# Nanobody design against the acyl carrier protein of Ruminococcus gnavus

Target, acyl carrier protein: MRYRNMEIENEIRKIVCSHVDVVLDPDKIQNNGTFDLLGINSINFIRIIIELEEKYSCEFDIDMLSFDAYPNFGEFVKYVKSIVPEN

Starting nanobody (numbered sequentially, not by an antibody scheme): EVQLQASGGGLVQAGGSLRLSCAASGSIFYIAAMAWYRQSPGKERELVAKSTDIRTTYADSVKGRFTISNDAAKNTVDLQMNSLKPEDTAVYYCNAEIIREIGGQLYRDNVWGQGTQVTVSS

A model of the two together, with the target as the first chain:
């Protein structure tokens, strides 16, 4: 359980970094960081979501498709963990 | 408001080839996936091939024989079907998983084409 949760967060960090134009170290994304500081827009955010949904066989709620739904990166990670299937 | 138009079906002898094409039109914010499904009489609709920006997936029964490809500039997805077998006989449907924007909000939609008959004679 703890091991799986750390793997999910690390994958989220990698996937986010792979879709932004700004060169980022995944380990340096702050939990209280906002998505506008990461160079996120509506298009690359949807791409991040779709990749996560495919990887974890999950589906984001309709209200959670916009980066504006998340106060910061940490809340995004928390949401993704909450919808990933237990197996 | 979003429509999928499929074409390219028909009758072909076993061992032959067909190419299906599907074009998406209408008000689309983002196309998350385009796919081909098929349905034989008395059976459930099954995935044949699916294409996203990230990966392509095929049903085991068609791997190595069918190839899905898309053209983002034309919003089209094609299915090249080679080495056709009688068991490939089915109605083939294209499908798109899209995102729409309405009133500043994003919405998922799942759109289906009409289907096109593929018949493979022995």
């Amino acid at each position: 359980m703890r091991y799986r949760n750390m793997e999910i967060e690390n994958e989220i960090r990698k996937i986010v970094c792979s879709h932004v134009d700004v060169v980022l170290d995944p380990d340096k994304i702050q939990n209280n960081g906002t998505f506008d500081l990461l160079g996120i827009n509506s298009i690359n955010f949807i791409r991040i979501i779709i990749e996560l949904e495919e990887k974890y066989s999950c589906e984001f709620d309709i209200d959670m498709l916009s980066f504006d739904a998340y106060p910061n990166f940490g809340e995004f990670v928390k949401y993704v963990k909450s919808i990933v299937p237990e197996n | 408001e979003v429509q999928l138009q499929a074409s390219g079906g028909g009758l072909v002898q076993a061992g032959g080839s067909l190419r299906l094409s599907c074009a998406a039109s209408g008000s689309i914010f983002y196309i998350a996936a385009m796919a081909w499904y098929r349905q034989s009489p008395g059976k459930e609709r099954e995935l044949v091939a699916k294409s996203t920006d990230i990966r392509t997936t095929y049903a085991d029964s068609v791997k190595g024989r069918f190839t899905i490809s898309n053209d983002a500039a034309k919003n089209t997805v094609d299915l090249q079907m080679n080495s056709l077998k009688p068991e490939d006989t089915a109605v083939y449907y294209c499908n798109a998983e899209i995102i729409r924007e309405i009133g500043g909000q994003l919405y998922r939609d799942n759109v289906w084409g009409q289907g096109t008959q593929v018949t493979v004679s022995s």

All structures and effects on binding described here come from computation, not from experiment.

## 1. Q105R

The starting design is the first template, the best design so far on which each round builds. Its Q105, in CDR3, has no lasting contact with the target. Introducing Q105R leaves the predicted affinity about unchanged. R105 finds no steady partner either, so the added charge seems to go unused. The template stays as it is.

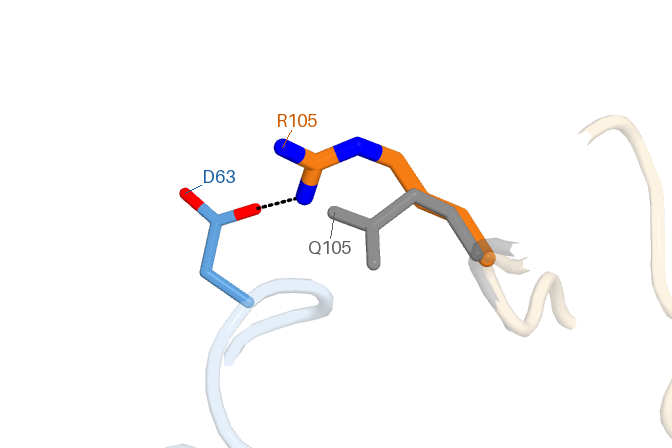
Q105R beside target D63, with the old side chain in gray, the new one in orange and the target in blue. Throughout, dashed lines are the polar contacts of just the one model drawn; the discussion ignores those that don't recur across predictions.

## 2. L106F+N110T

Both positions lie in CDR3: L106 packs against target I46 and L65, while N110 makes no stable contact. L106F+N110T is predicted to render the binder more potent than the template. F106 lies against target L65 and S66, and binder F29 picks up target I46. T110 stays out of contact. The larger ring may cover this mostly hydrophobic surface better, though the round cannot separate the two substitutions. Both enter the template.

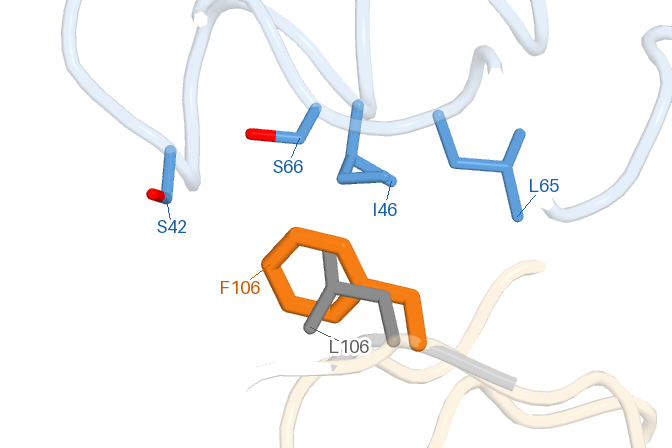
L106F with target S42, I46, L65 and S66.

## 3. I54Q

Binder I54, in CDR2, rests against the target's helical E51 and E54. Carrying I54Q, the modelled complex appears more stable than the template. Q54 keeps that packing and adds a hydrogen bond to target E51. An amide can donate to a carboxylate where a hydrocarbon cannot, which probably makes it the better match for this acidic patch. I54Q is carried forward.

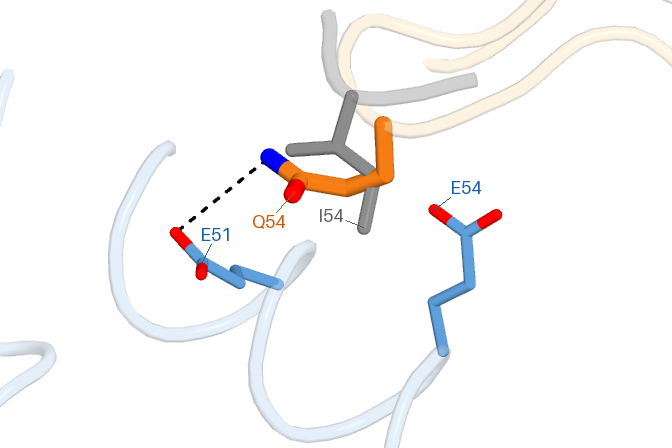
I54Q with target E51 and E54.

## 4. D53E

Binder D53, in CDR2, forms a salt bridge with target R47 in the starting design but has no steady partner in the current template. Should D53E be adopted, the target is expected to be held more tightly. Binder E53 makes the bridge to R47, and binder F106 gains contact with target S42. The extra methylene probably brings the same charge within easier reach of the arginine. D53E joins the template.

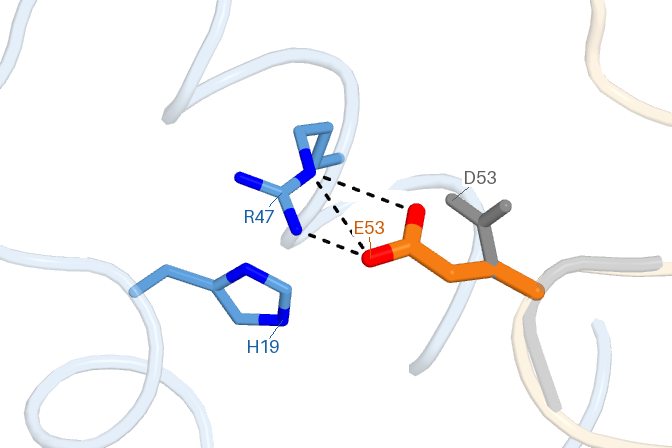
D53E with target H19 and R47.

## 5. R55Q

Binder R55, in CDR2, packs against target E54 and forms a salt bridge with it. The model says R55Q leaves the interface about as strong as before. Q55 keeps the packing and replaces the salt bridge with a hydrogen bond, which suggests that a positive charge is not needed here. The template retains R55.

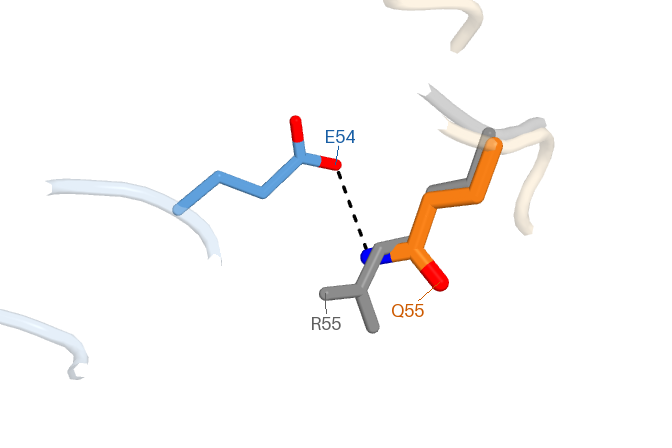
R55Q with target E54.

## 6. R108N

Binder R108, in CDR3, forms salt bridges with target E53 and E59, packs against E59 and hydrogen-bonds to the backbone of target F60. All told, the R108N variant is predicted to bind far more weakly. The model cannot place it reliably on the target, so its contacts are unknown. Asparagine is short and neutral, and presumably cannot link the acidic helix to the neighboring loop as arginine does. R108 stays.

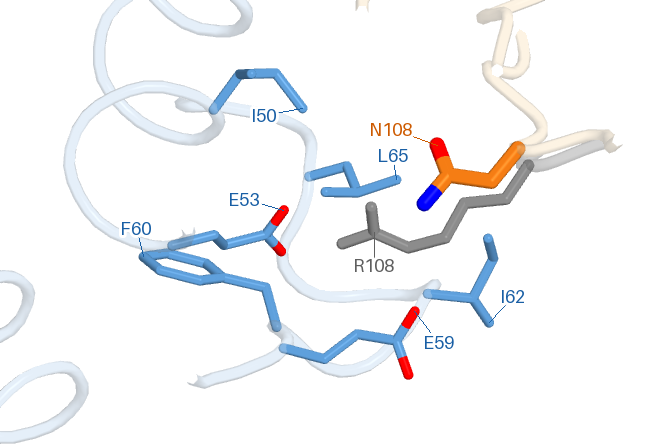
R108N, laid onto the earlier design's pose, with target I50, E53, E59, F60, I62 and L65.

## 7. A32L+I99T

Binder A32, in CDR1, touches target I50, and binder I99, in CDR3, packs against target I46. Introducing A32L+I99T sharply decreases the predicted affinity. No dependable binding mode emerges. Leucine may crowd a spot that suits alanine, and threonine may offer too little hydrophobic surface, but this round does not show which matters. Neither is kept.

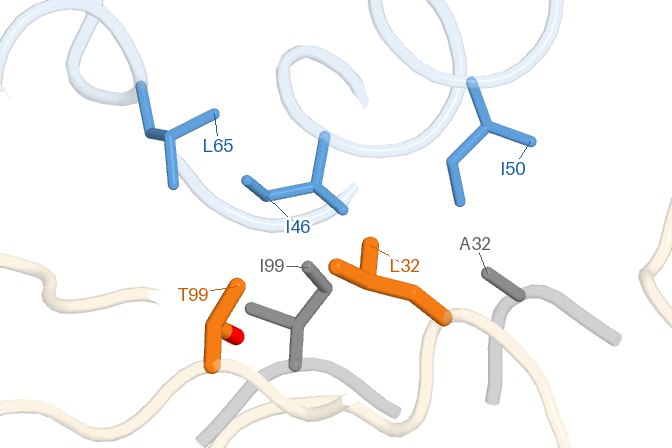
A32L+I99T with target I46, I50 and L65.

## 8. E53V

The template's E53, in CDR2, is paired with target R47. In the model, E53V renders the binder less potent than the template. V53 packs against target I50, and a backbone hydrogen bond appears between binder Q54 and target E54. However, the salt bridge is gone, as is the packing of binder T52 on target E54 and binder F106 on target S42. The new contacts apparently do not repay these losses, consistent with a need for an acid that reaches R47. The template keeps its glutamate.

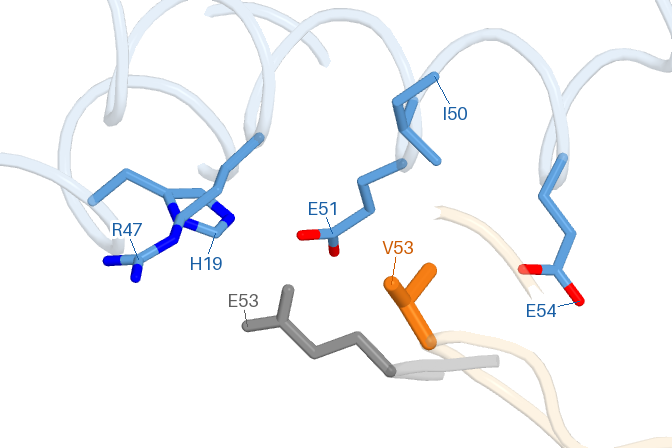
E53V with target H19, R47, I50, E51 and E54.

## 9. I99T

This round changes only binder I99, which lies against target I46. Carrying I99T, the predicted complex appears much less stable than the template. T99 only grazes I46, and binder R108 loses both its packing on target E59 and its hydrogen bond to the F60 backbone. Isoleucine may therefore both cover I46 and help hold CDR3 in shape. I99T alone could account for the large loss in round 7, leaving the effect of A32L unresolved. I99 is retained.

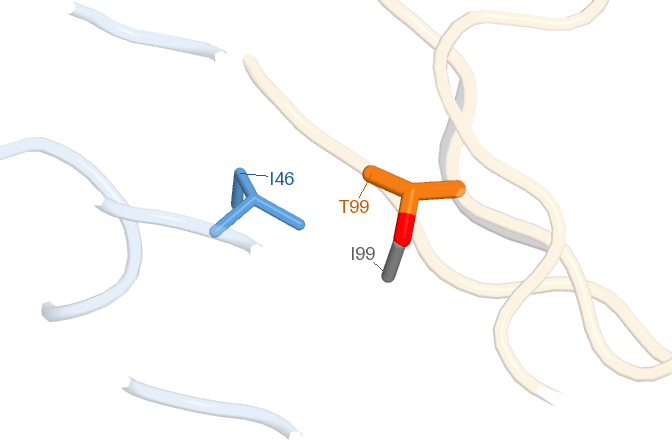
I99T with target I46.

## 10. F29A+I99S

Binder F29, in CDR1, covers target S42, I43 and I46, and binder I99 also meets I46. Should F29A+I99S be adopted, the target is expected to be held far more weakly. The variant's position on the target is uncertain. Both substitutions strip hydrophobic bulk from around I46, a plausible cause, though their shares cannot be separated. The template is unchanged.

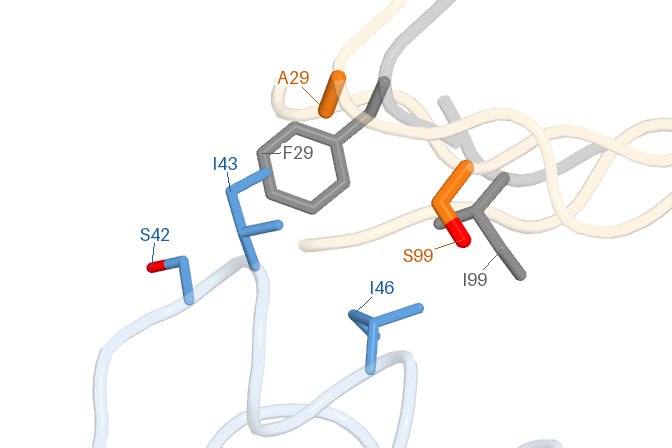
F29A+I99S with target S42, I43 and I46.

## 11. A32Q

Binder A32 sets its methyl group against the target's helical I50. The model says A32Q weakens the interface. Q32 still touches I50, but binder Q54 loses its hydrogen bond to target E51, and binder F106 loses target S42 and I46. Losses in both of the other CDRs suggest that the longer, polar side chain shifts how the whole nanobody sits. A32 stays.

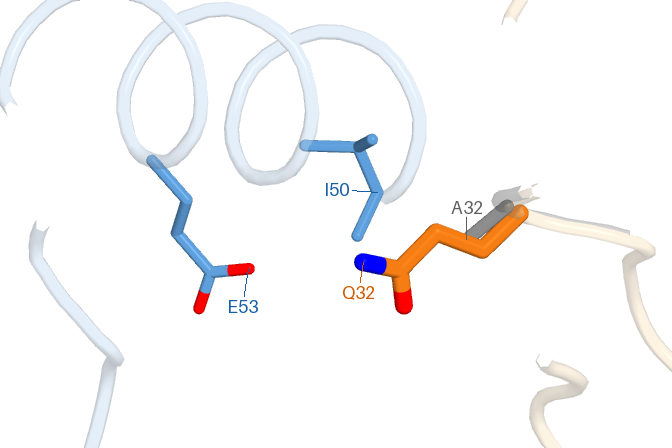
A32Q with target I50 and E53.

## 12. R55Y

Binder R55 meets target E54 through packing and a salt bridge. All told, the R55Y variant is predicted to bind more weakly. Y55 keeps only the packing, and binder F106 comes away from target S42. Since glutamine is tolerated here, the missing charge is an unlikely explanation on its own. The bulky, rigid ring may instead disturb the fit. R55Y is dropped.

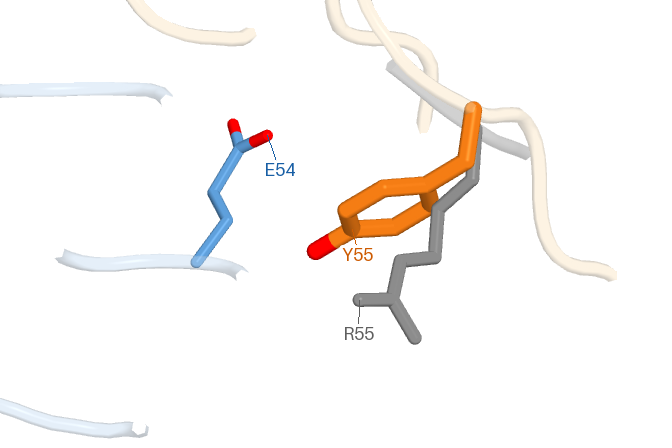
R55Y with target E54.

## 13. F106M

In the current template, CDR3's F106 spans target S42 and I46 on the helix and L65 and S66 in a loop. Introducing F106M decreases the computed affinity. M106 holds on to L65 alone. Methionine is hydrophobic but narrow and flexible, so a broad ring seems better at covering this surface, in keeping with round 2. F106 remains.

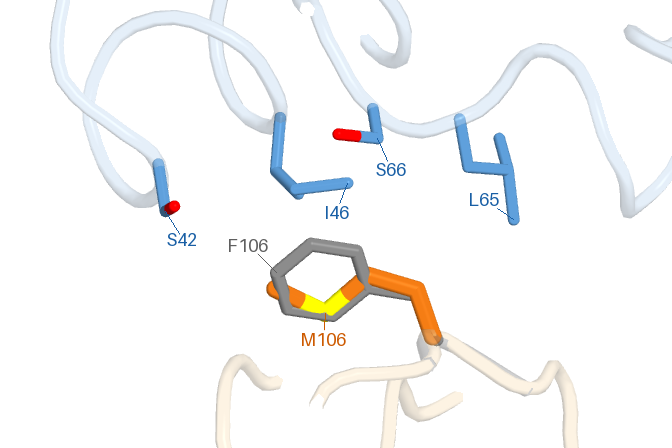
F106M with target S42, I46, L65 and S66.

## 14. F29L

The ring of binder F29 lies over target S42, I43 and I46. F29L is expected to render the binder less potent than the template. L29 reaches only I43, and the neighboring binder Y30 loses its own contact with that residue. Hydrophobic character alone appears insufficient: the ring probably supplies breadth and helps position Y30. The template keeps F29.

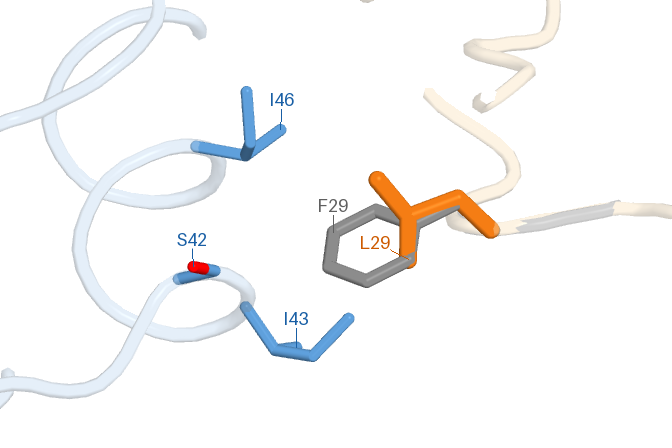
F29L with target S42, I43 and I46.

## 15. R55E

This substitution reverses the charge of binder R55, the salt-bridge partner of target E54. Carrying R55E, the modelled complex appears about as stable as the template. E55 still packs against target E54, although like charges now sit close together. The contacts do not explain why this costs so little, but the result again suggests that the salt bridge is dispensable. The template is unchanged.

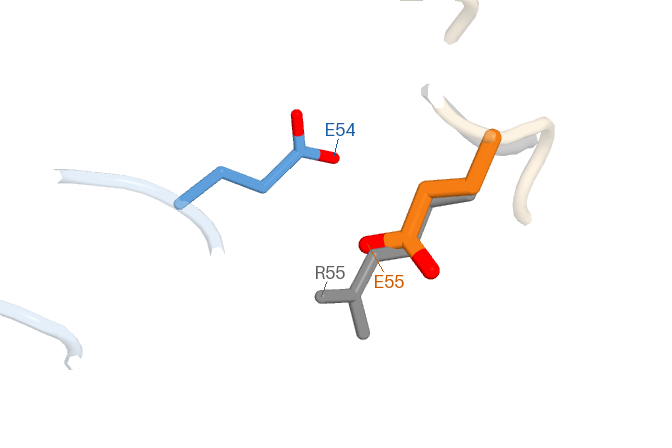
R55E with target E54.

## 16. F29T

Here a small, polar residue replaces binder F29, which contacts target S42, I43 and I46. Should F29T be adopted, the predicted hold on the target is weaker. T29 makes only marginal contact with I43. Binder Y30 also loses I43, and binder Q54 no longer packs against target E54. As with leucine, the smaller side chain seems to leave the helix poorly covered. F29T is not kept.

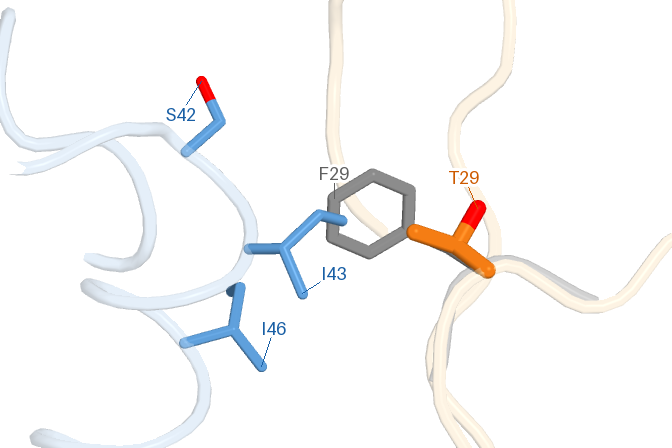
F29T with target S42, I43 and I46.

## 17. R55I

A branched hydrocarbon takes the place of binder R55, which packs and pairs with target E54. The model says R55I leaves the strength of the interface essentially intact. I55 packs against target E54, while binder Q54 stops doing so. Positive, negative, neutral polar and aliphatic side chains all fare similarly here, so the position appears permissive, with tyrosine the exception. R55 remains in the template.

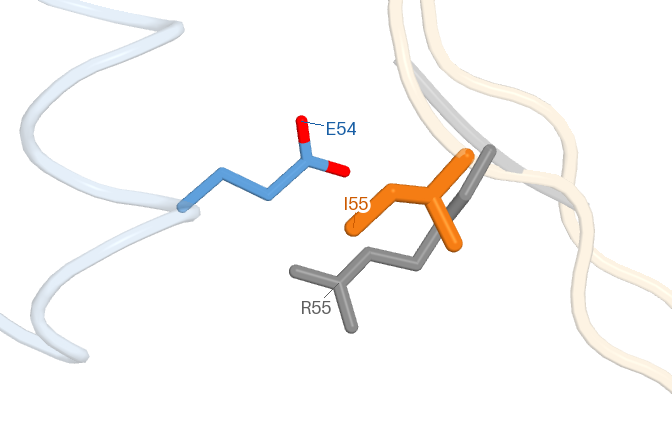
R55I with target E54.

## 18. F29A+Y30H

These CDR1 neighbors share a target helix: F29 touches S42, I43 and I46, and Y30 touches I43, I46, R47 and I50. All told, the F29A+Y30H variant is predicted to bind far more weakly. The model settles on no trustworthy arrangement of the complex. Removing one ring and making the other smaller and more polar probably uncovers much of the helix's hydrophobic face. Neither substitution is tested alone, so their separate effects are unknown. Both are dropped.

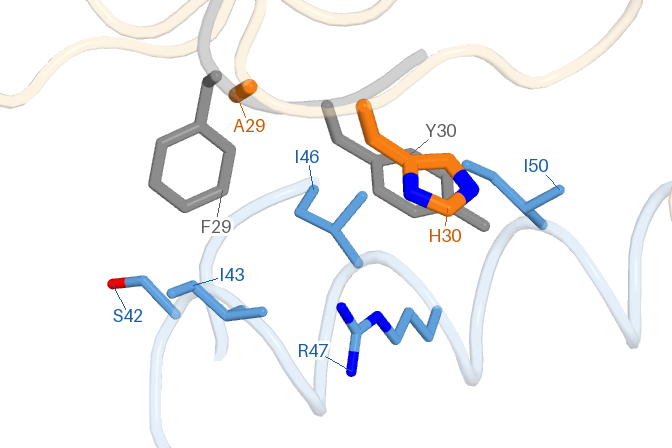
F29A+Y30H with target S42, I43, I46, R47 and I50.

## The resulting design

The best design overall is the template from round 4, which carries D53E+I54Q+L106F+N110T. It is predicted to bind far better than the starting nanobody, and its interface is modelled with confidence.

Final sequence: EVQLQASGGGLVQAGGSLRLSCAASGSIFYIAAMAWYRQSPGKERELVAKSTEQRTTYADSVKGRFTISNDAAKNTVDLQMNSLKPEDTAVYYCNAEIIREIGGQFYRDTVWGQGTQVTVSS

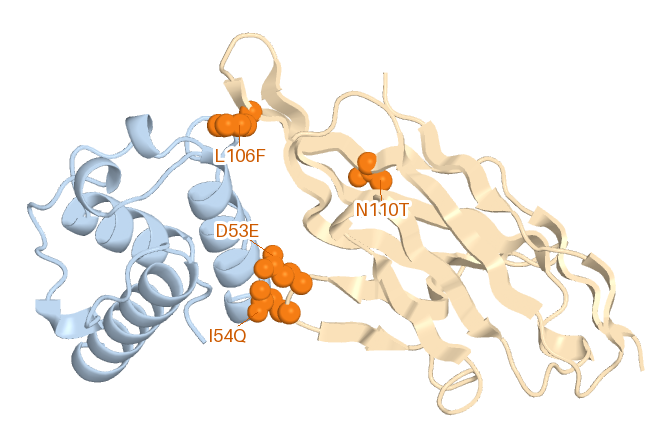
The whole final complex, with the target in pale blue, the binder in pale orange and the side chains that differ from the start as orange spheres.

## What this target wants from a binder

The predictions favor broad hydrophobic coverage of target I43, I46 and I50, extending to L65. On the binder, this means aromatic rings at F29 and F106, isoleucine at 99 and a small residue at 32. Binder Y30 also lies across this surface, although its own contribution is not isolated.

At the target's charged residues, the predictions favor polar side chains with enough reach. Binder R108 engages target E53, E59 and the F60 backbone, glutamate at binder position 53 pairs with target R47, and glutamine at binder position 54 hydrogen-bonds to target E51. Not every salt bridge matters equally: binder position 55 can give up its bridge with little predicted effect, and adding a positive charge at 105 brings no clear gain.

The changes to avoid, by these predictions, are above all a short, neutral replacement for R108 or a small, polar one for I99. The models also disfavor losing the ring at 29 or 106, removing the acid at 53, and placing glutamine at 32 or tyrosine at 55.